Side-chain changes in a minibinder against a phosphoesterase

The starting design is a 92-residue minibinder: QSLAELLEEYGERLEKLEAGLDPKERKKLRKLTLFIRIEREGDTTRYIVRIEGKNYTEEELEVVLELLAKMLRKSGAEVEVSEKVKSSYSKQ

Its target is a phosphoesterase, or possibly one domain of it: MQRIGGRRGAGSPLVGVISDTHGLLRPEAVAALAGVDTIVHAGDIGSAEILDALRRIAPVIAVRGNNDRDAWAAALPEIARLEIGETRIWVVHDLKELAEDPASAGVGVVISGHSHRPRVERQAGLLLLNPGSAGPRRFSLPVAVARLHLAPAGPRAEIVELAVAGPGRGSRPTRRRGLDGARGTGAVSAGGGAR

Backbone model:
């Protein structure tokens, strides 16, 4: 039976993914997260007010980053394991903190932060997703969030680079990070002095 | 009451409980894992929640669960927490 409304649950679940805000929630990030069903914050949040603002968009699930050490963060988990529809999603700030093999547990997506480097990479049926940092810009790294689509054909992630003040790279799109994140690091160093 | 105020209040409660522990208990060996199943039926979203805390006391886990339930209910969406919330502990 169909419900009227068609608002939430009208289509495949859409998860907003944001990380490493470090106390700054940009209006561009809020705009890029519009319309999502759930928000995941992958840590290094920086202040409780950021979670307060994000929950005005959608329900928020957050993990503690290595810099989230004040009282307001004391009850946040280090790891969150989500089941949304048929998709299992693990969230951890730093991938090195995972002790269990997500592939062995039937995990479809692992969400992480920490590195500030956007990543969309598939490994044997597992999607590795890092949304990058939505906070202050660091060196030549982009400022970004991600949108995660949990379609029946499998999870699919999209990095959304935010248009914030800073040195423009002209006409070069920054969303070409290898083959949808499958490449990894080599092409990124093509920035020359990007270090 | 804002979410930021709620987080601060419950965090302070948790810190007081931790401060009352035997000094030999070490904070850096503590880990919380949150398990959430999200079920969508029409306009209703139900969150079925469990936590596991390495080296957490039962009282500490109850504080965490109480906060989580309050956070979900204050989300502004239709949220139903209808599953029995279980607190479990995984040592070592």

Every structure and outcome here is a prediction, with no binding measurement behind it.

The binder's first strand, from L32 to I38, pairs through backbone hydrogen bonds with target E78, I79, R81 and E83. Its first helix lies against the target's helices around L51 and W72, and its third helix reaches target R55, P59 and A75. Each variant is built on, and compared with, the best design so far, called the template. Residues belong to the binder unless marked as the target's.

Variant 1. With L32->E/D43->R, the modelled interface deteriorates sharply. L32 rests on target P77 and makes backbone hydrogen bonds with target E78 and I79, whereas glutamate only grazes all three. Loop residue R43 hardly reaches the target, so the loosened strand end is the likelier cause.

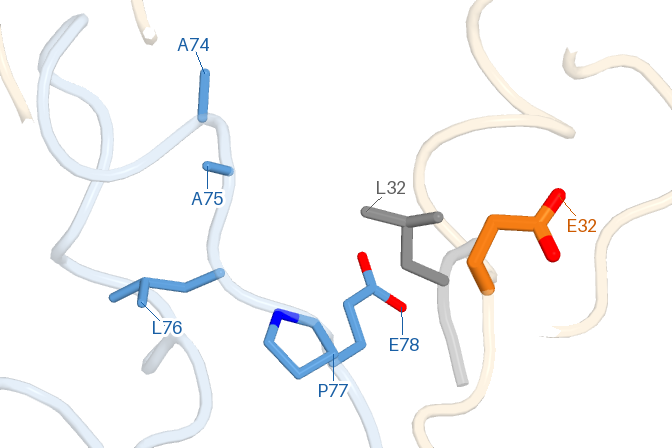
L32->E beside target P77 and E78, with the old side chain gray, the new one orange and target residues blue. Dashes in these pictures mark polar contacts in a single prediction; the text follows the consensus of the predictions, so the two can differ.

Variant 2. S2->R/G11->L leaves the modelled interaction about as strong as before. In the first helix, L11 gains packing against target A71. However, R2 has no lasting contact and neighboring L3 lets go of target L51 and D52, so gain and loss may cancel. The template stays.

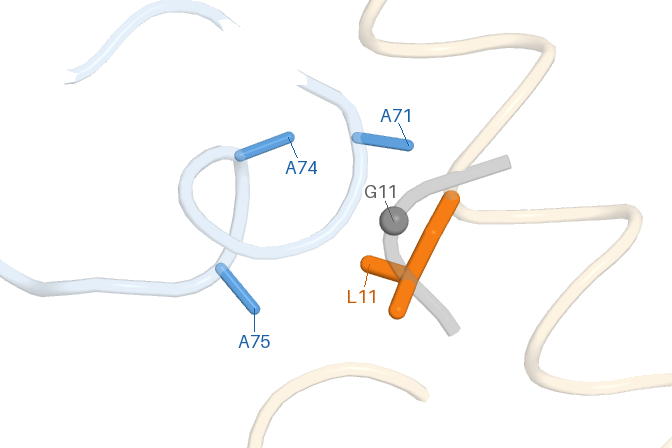
G11->L near target A71, A74 and A75.

Variant 3. L32->Y/F35->W is predicted to destabilize the complex. Tyrosine spreads over target A75, L76 and P77 and hydrogen-bonds to the target backbone, but loses the pairing with target I79. W35 lies on target R81 as phenylalanine does. Extra side-chain contact may be a poor trade for strand pairing.

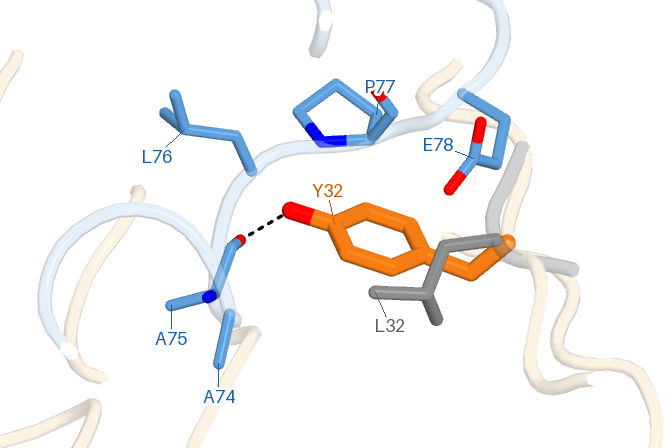
L32->Y with target A75, L76, P77 and E78.

Variant 4. The design carrying R30->E/L32->F is far less likely to bind, by the model. It cannot be placed reliably, so there are no new contacts to interpret. Glutamate at loop position 30 might repel nearby target E78, and a rigid ring might fit poorly in leucine's place.

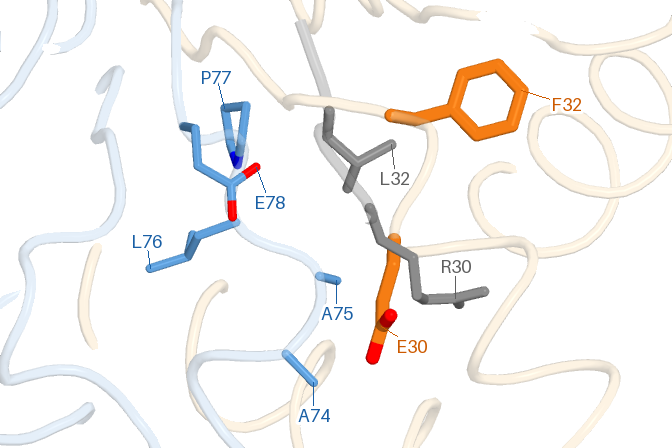
R30->E/L32->F laid onto the template's pose, near target P77 and E78.

Variant 5. The modelled interaction gets much weaker with L32->R/G42->D. Arginine keeps the backbone bonds but loses leucine's packing on target P77, while D42 only brushes target R8. The binder shifts, and its strand loses packing on target I61, A80 and I84. Backbone pairing alone seems insufficient to seat it.

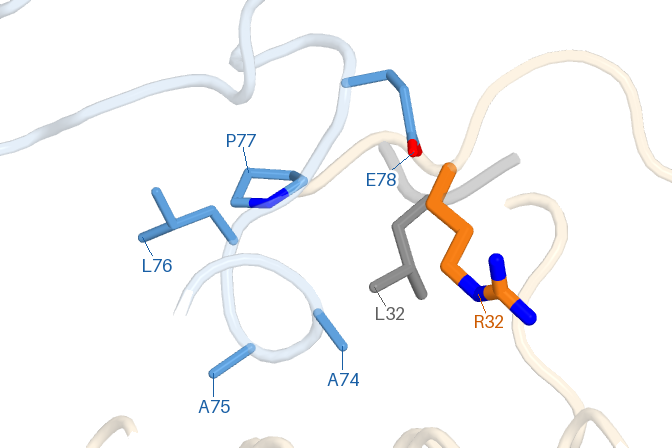
L32->R with target residues A74 through E78.

Variant 6. F35->Q/I38->S makes the modelled interface deteriorate greatly. Q35 still meets target R81, and S38 still pairs with target E83, but packing against target I84 disappears. Serine is probably too small and polar to replace isoleucine, although the glutamine may contribute.

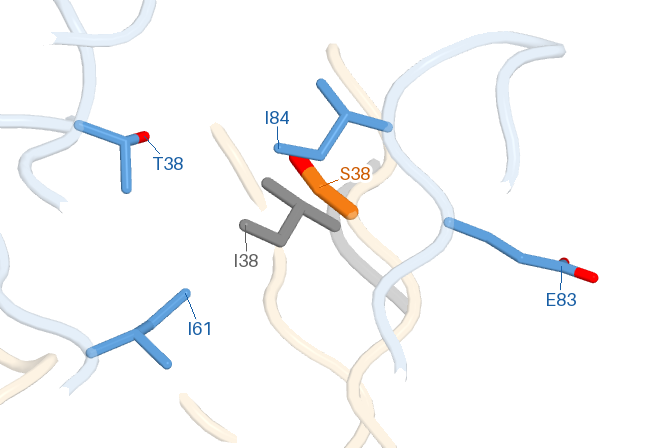
I38->S among target T38, I61, E83 and I84.

Variant 7. S2->T/I38->K is predicted to destabilize the complex severely, and no dependable arrangement emerges. S2 only skims target D52 in the template, so suspicion falls on the lysine, which puts a charge where isoleucine covers nonpolar target I84.

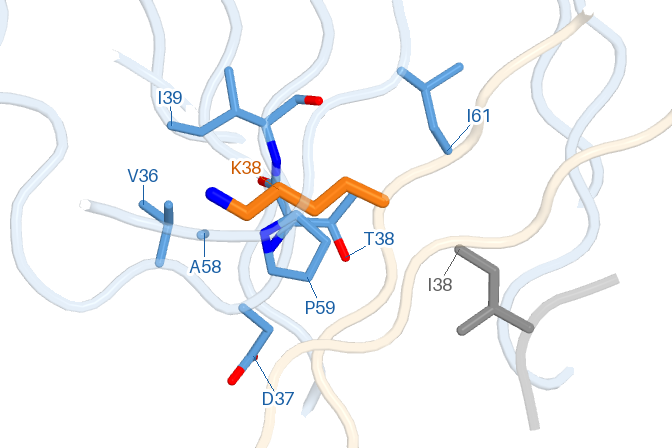
I38->K laid onto the template's pose, near target D37, T38, P59 and I61.

Variant 8. With D43->M/A77->P, binding is much less likely, by the model, and the binder's position becomes uncertain. The old contacts do not explain this: D43 has no steady partner, and A77 scarcely reaches target P59. Proline's restricted backbone could distort its loop.

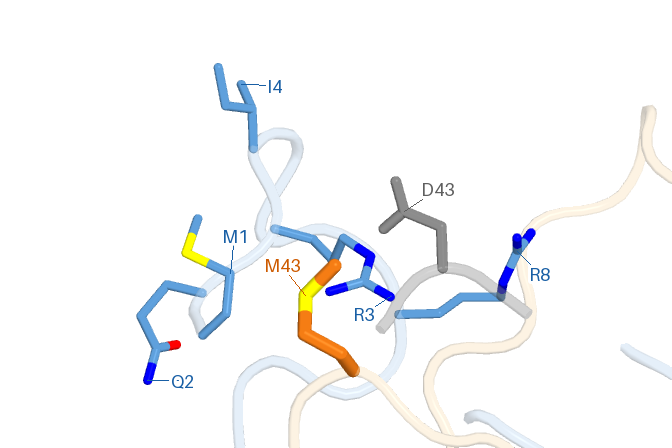
D43->M laid onto the template's pose, near target R3, I4 and R8.

Variant 9. The modelled interface improves with E39->R/S75->A. In the third helix, alanine keeps serine's contact with target P59 and adds target R55, while M71 settles on target V60. Position 39 has no steady contact before or after. Closer seating of the helix is a plausible reason, though neither change is tested alone. Both enter the template.

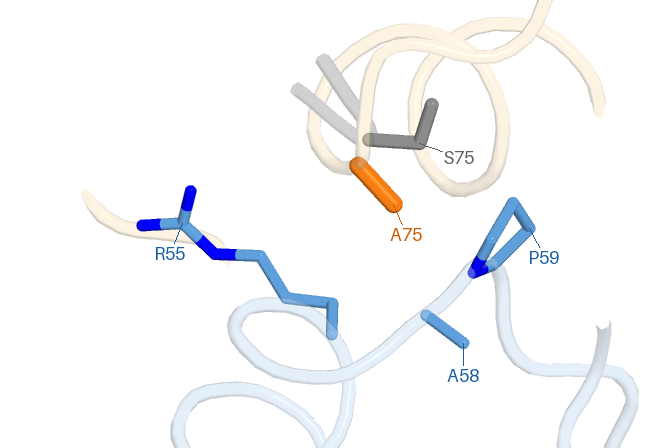
S75->A facing target R55, A58 and P59.

Variant 10. A4->L/R40->Y makes the modelled interaction far weaker. L4 keeps target A48 but loses target E49, and L7 comes off target L51, as if the added bulk displaces the helix. Y40 gains packing on target D37 and I84 but gives up arginine's hydrogen bond to the backbone of target G11. Either change could be responsible.

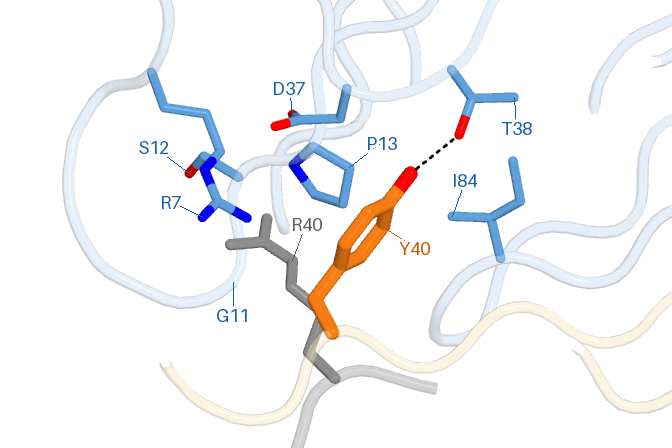
R40->Y with target G11, P13, D37 and I84.

Variant 11. After L7->A/E8->M, the modelled interface deteriorates. L7 spans target A48, L51 and W72, whereas alanine reaches only the tryptophan. M8 adds packing on target A71 and W72, apparently too little to make up for the uncovered hydrophobic patch.

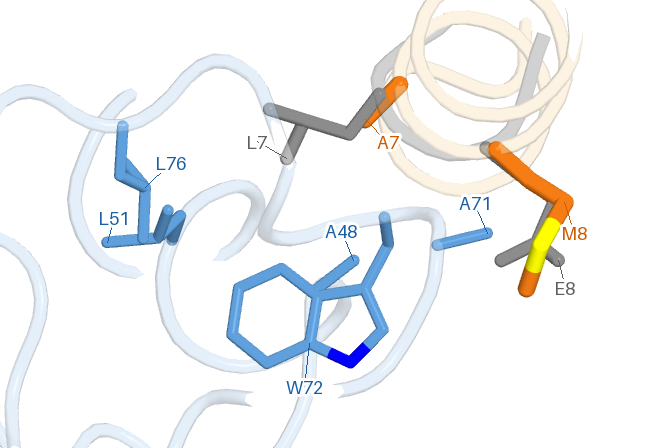
L7->A/E8->M against target A48, L51, A71 and W72.

Variant 12. E8->R/E18->K is predicted to stabilize the complex. Where glutamate only brushes target A71 and W72, R8 forms a salt bridge with target E49. L67 also gains contact with target A75, while position 18 remains without a steady partner. Charge pairing with the acidic target helix is the likeliest explanation, though K18 may help. Both changes are carried forward.

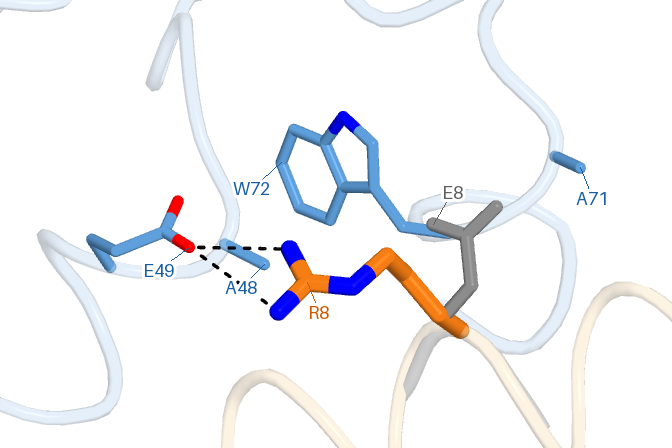
E8->R with target A48, E49, A71 and W72.

Variant 13. With L14->I/K31->N, the design is about as likely to bind, by the model. Isoleucine covers target A74 and A75 as leucine does, and position 31 remains peripheral. This patch seems to accept either aliphatic shape. Neither change is kept.

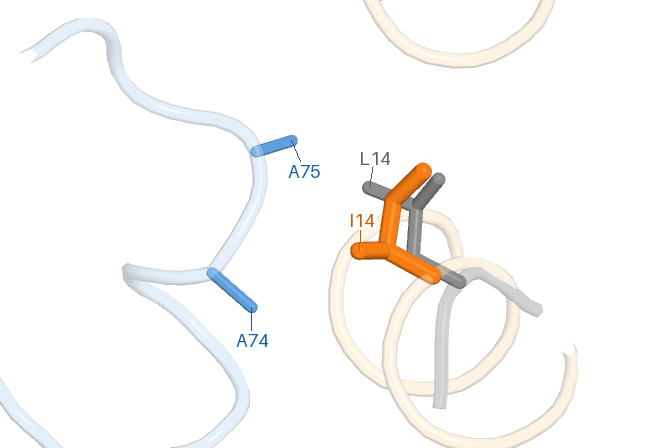
L14->I beside target A74 and A75.

Variant 14. The modelled interface holds roughly steady under L68->Q/A75->S. Q68 turns a glancing contact into a hydrogen bond to the backbone of target A75. The binder's restored S75 swaps packing on target R55 for hydrogen bonds to the backbone of target R55 and A58. Alanine thus appears dispensable, at least alongside Q68. The template is unchanged.

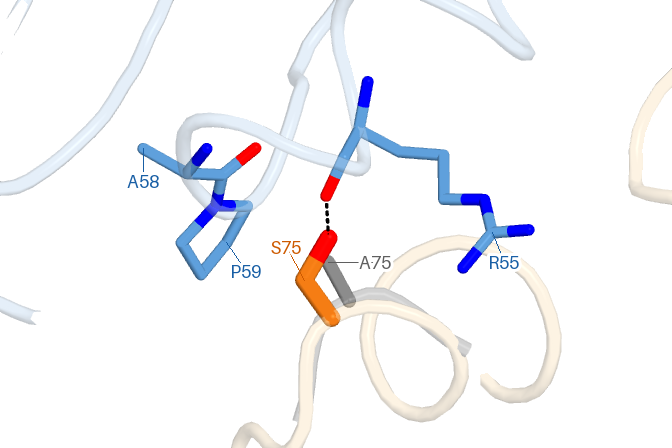
Binder A75->S near target R55, A58 and P59.

Variant 15. R30->Y/L67->V weakens the modelled interaction. Local contacts offer little explanation, since position 30 still grazes target E78 and position 67 still meets target A75. Elsewhere, L7 loses target W72, and binder K74 and A75 lose target R55. With M71 and R73 gaining contacts, this suggests a less favorable seating of the helices.

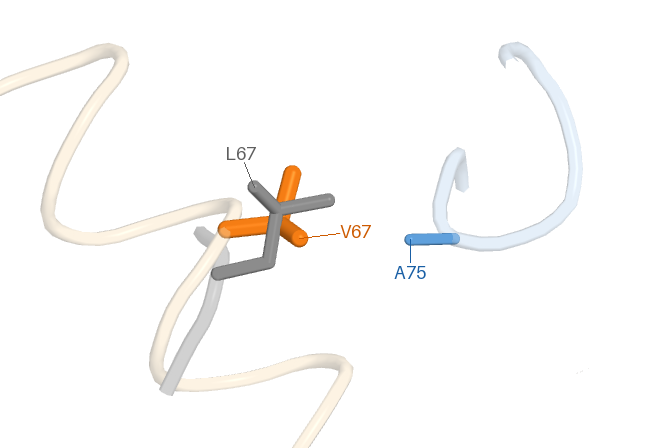
L67->V next to target A75.

Variant 16. T33->V/F35->D has little predicted effect on the complex's stability. V33 keeps target I79 and adds target R81, and D35 replaces ring packing on that arginine with a salt bridge. E52 also pairs with target R81, but R50 brings a like charge close, perhaps offsetting the gains. The changes are not retained.

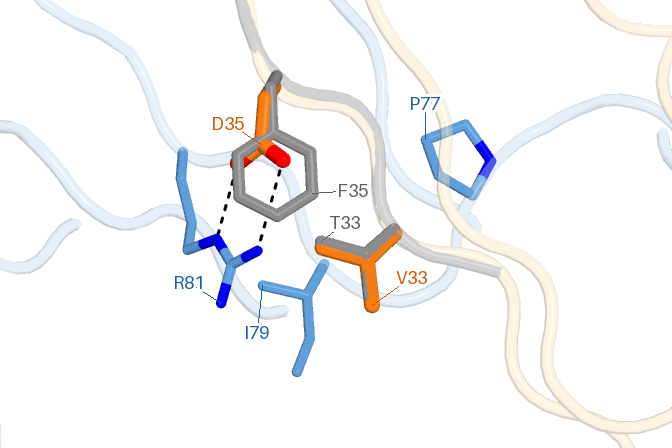
T33->V/F35->D with target P77, I79 and R81.

Variant 17. S2->D/A77->P leaves the design less likely to bind, by the model. Aspartate replaces a neutral side chain near acidic target D52, and proline loses alanine's packing on target P59. The salt bridge from R37 to target E83 and the hydrogen bond from Y47 to target T38 also vanish. Repulsion, loop strain or both may be at work.

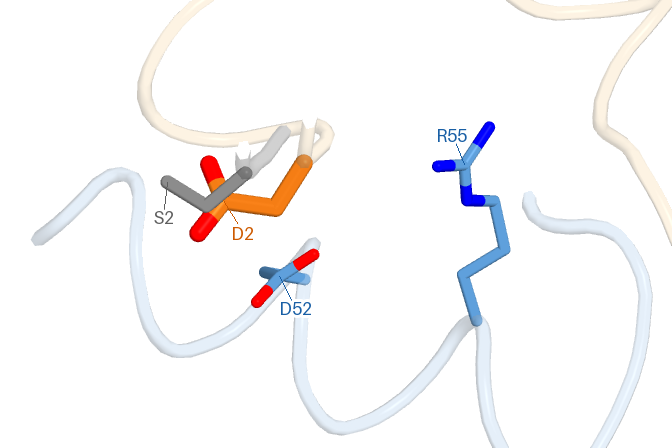
S2->D near target D52 and R55.

The best design is variant 12, which carries E8->R/E18->K/E39->R/S75->A and has a far stronger modelled interaction than the start: QSLAELLREYGERLEKLKAGLDPKERKKLRKLTLFIRIRREGDTTRYIVRIEGKNYTEEELEVVLELLAKMLRKAGAEVEVSEKVKSSYSKQ

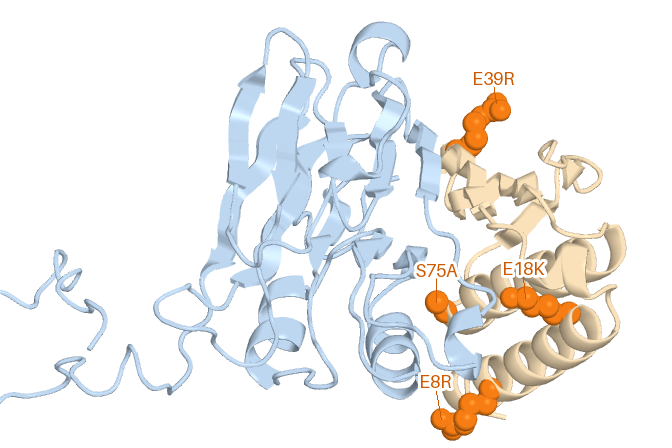
The final complex, with the target pale blue, the binder pale orange and the side chains that differ from the start as orange spheres.

Against this target, the predictions favor a strand paired along target E78 to E83 and supported by aliphatic side chains: L32 and L34 on target P77, I36 on target I61 and L82, and I38 on target I84. In the first helix, they favor a small residue at 4, leucine at 7, leucine or isoleucine at 14, and arginine at 8 opposite target E49. Near target P59, small residues fit: alanine at 77, and alanine at 75 or serine when accompanied by Q68. Position 35 appears able to meet target R81 with either a ring or an acid.

The predictions disfavor charged or aromatic residues at 32, serine or lysine at 38, shorter side chains at 7 or 67, proline at 77, and an acid beside target D52. Because every change comes with a partner, these preferences are inferences, best supported at 32, 38 and 77, where the pattern repeats.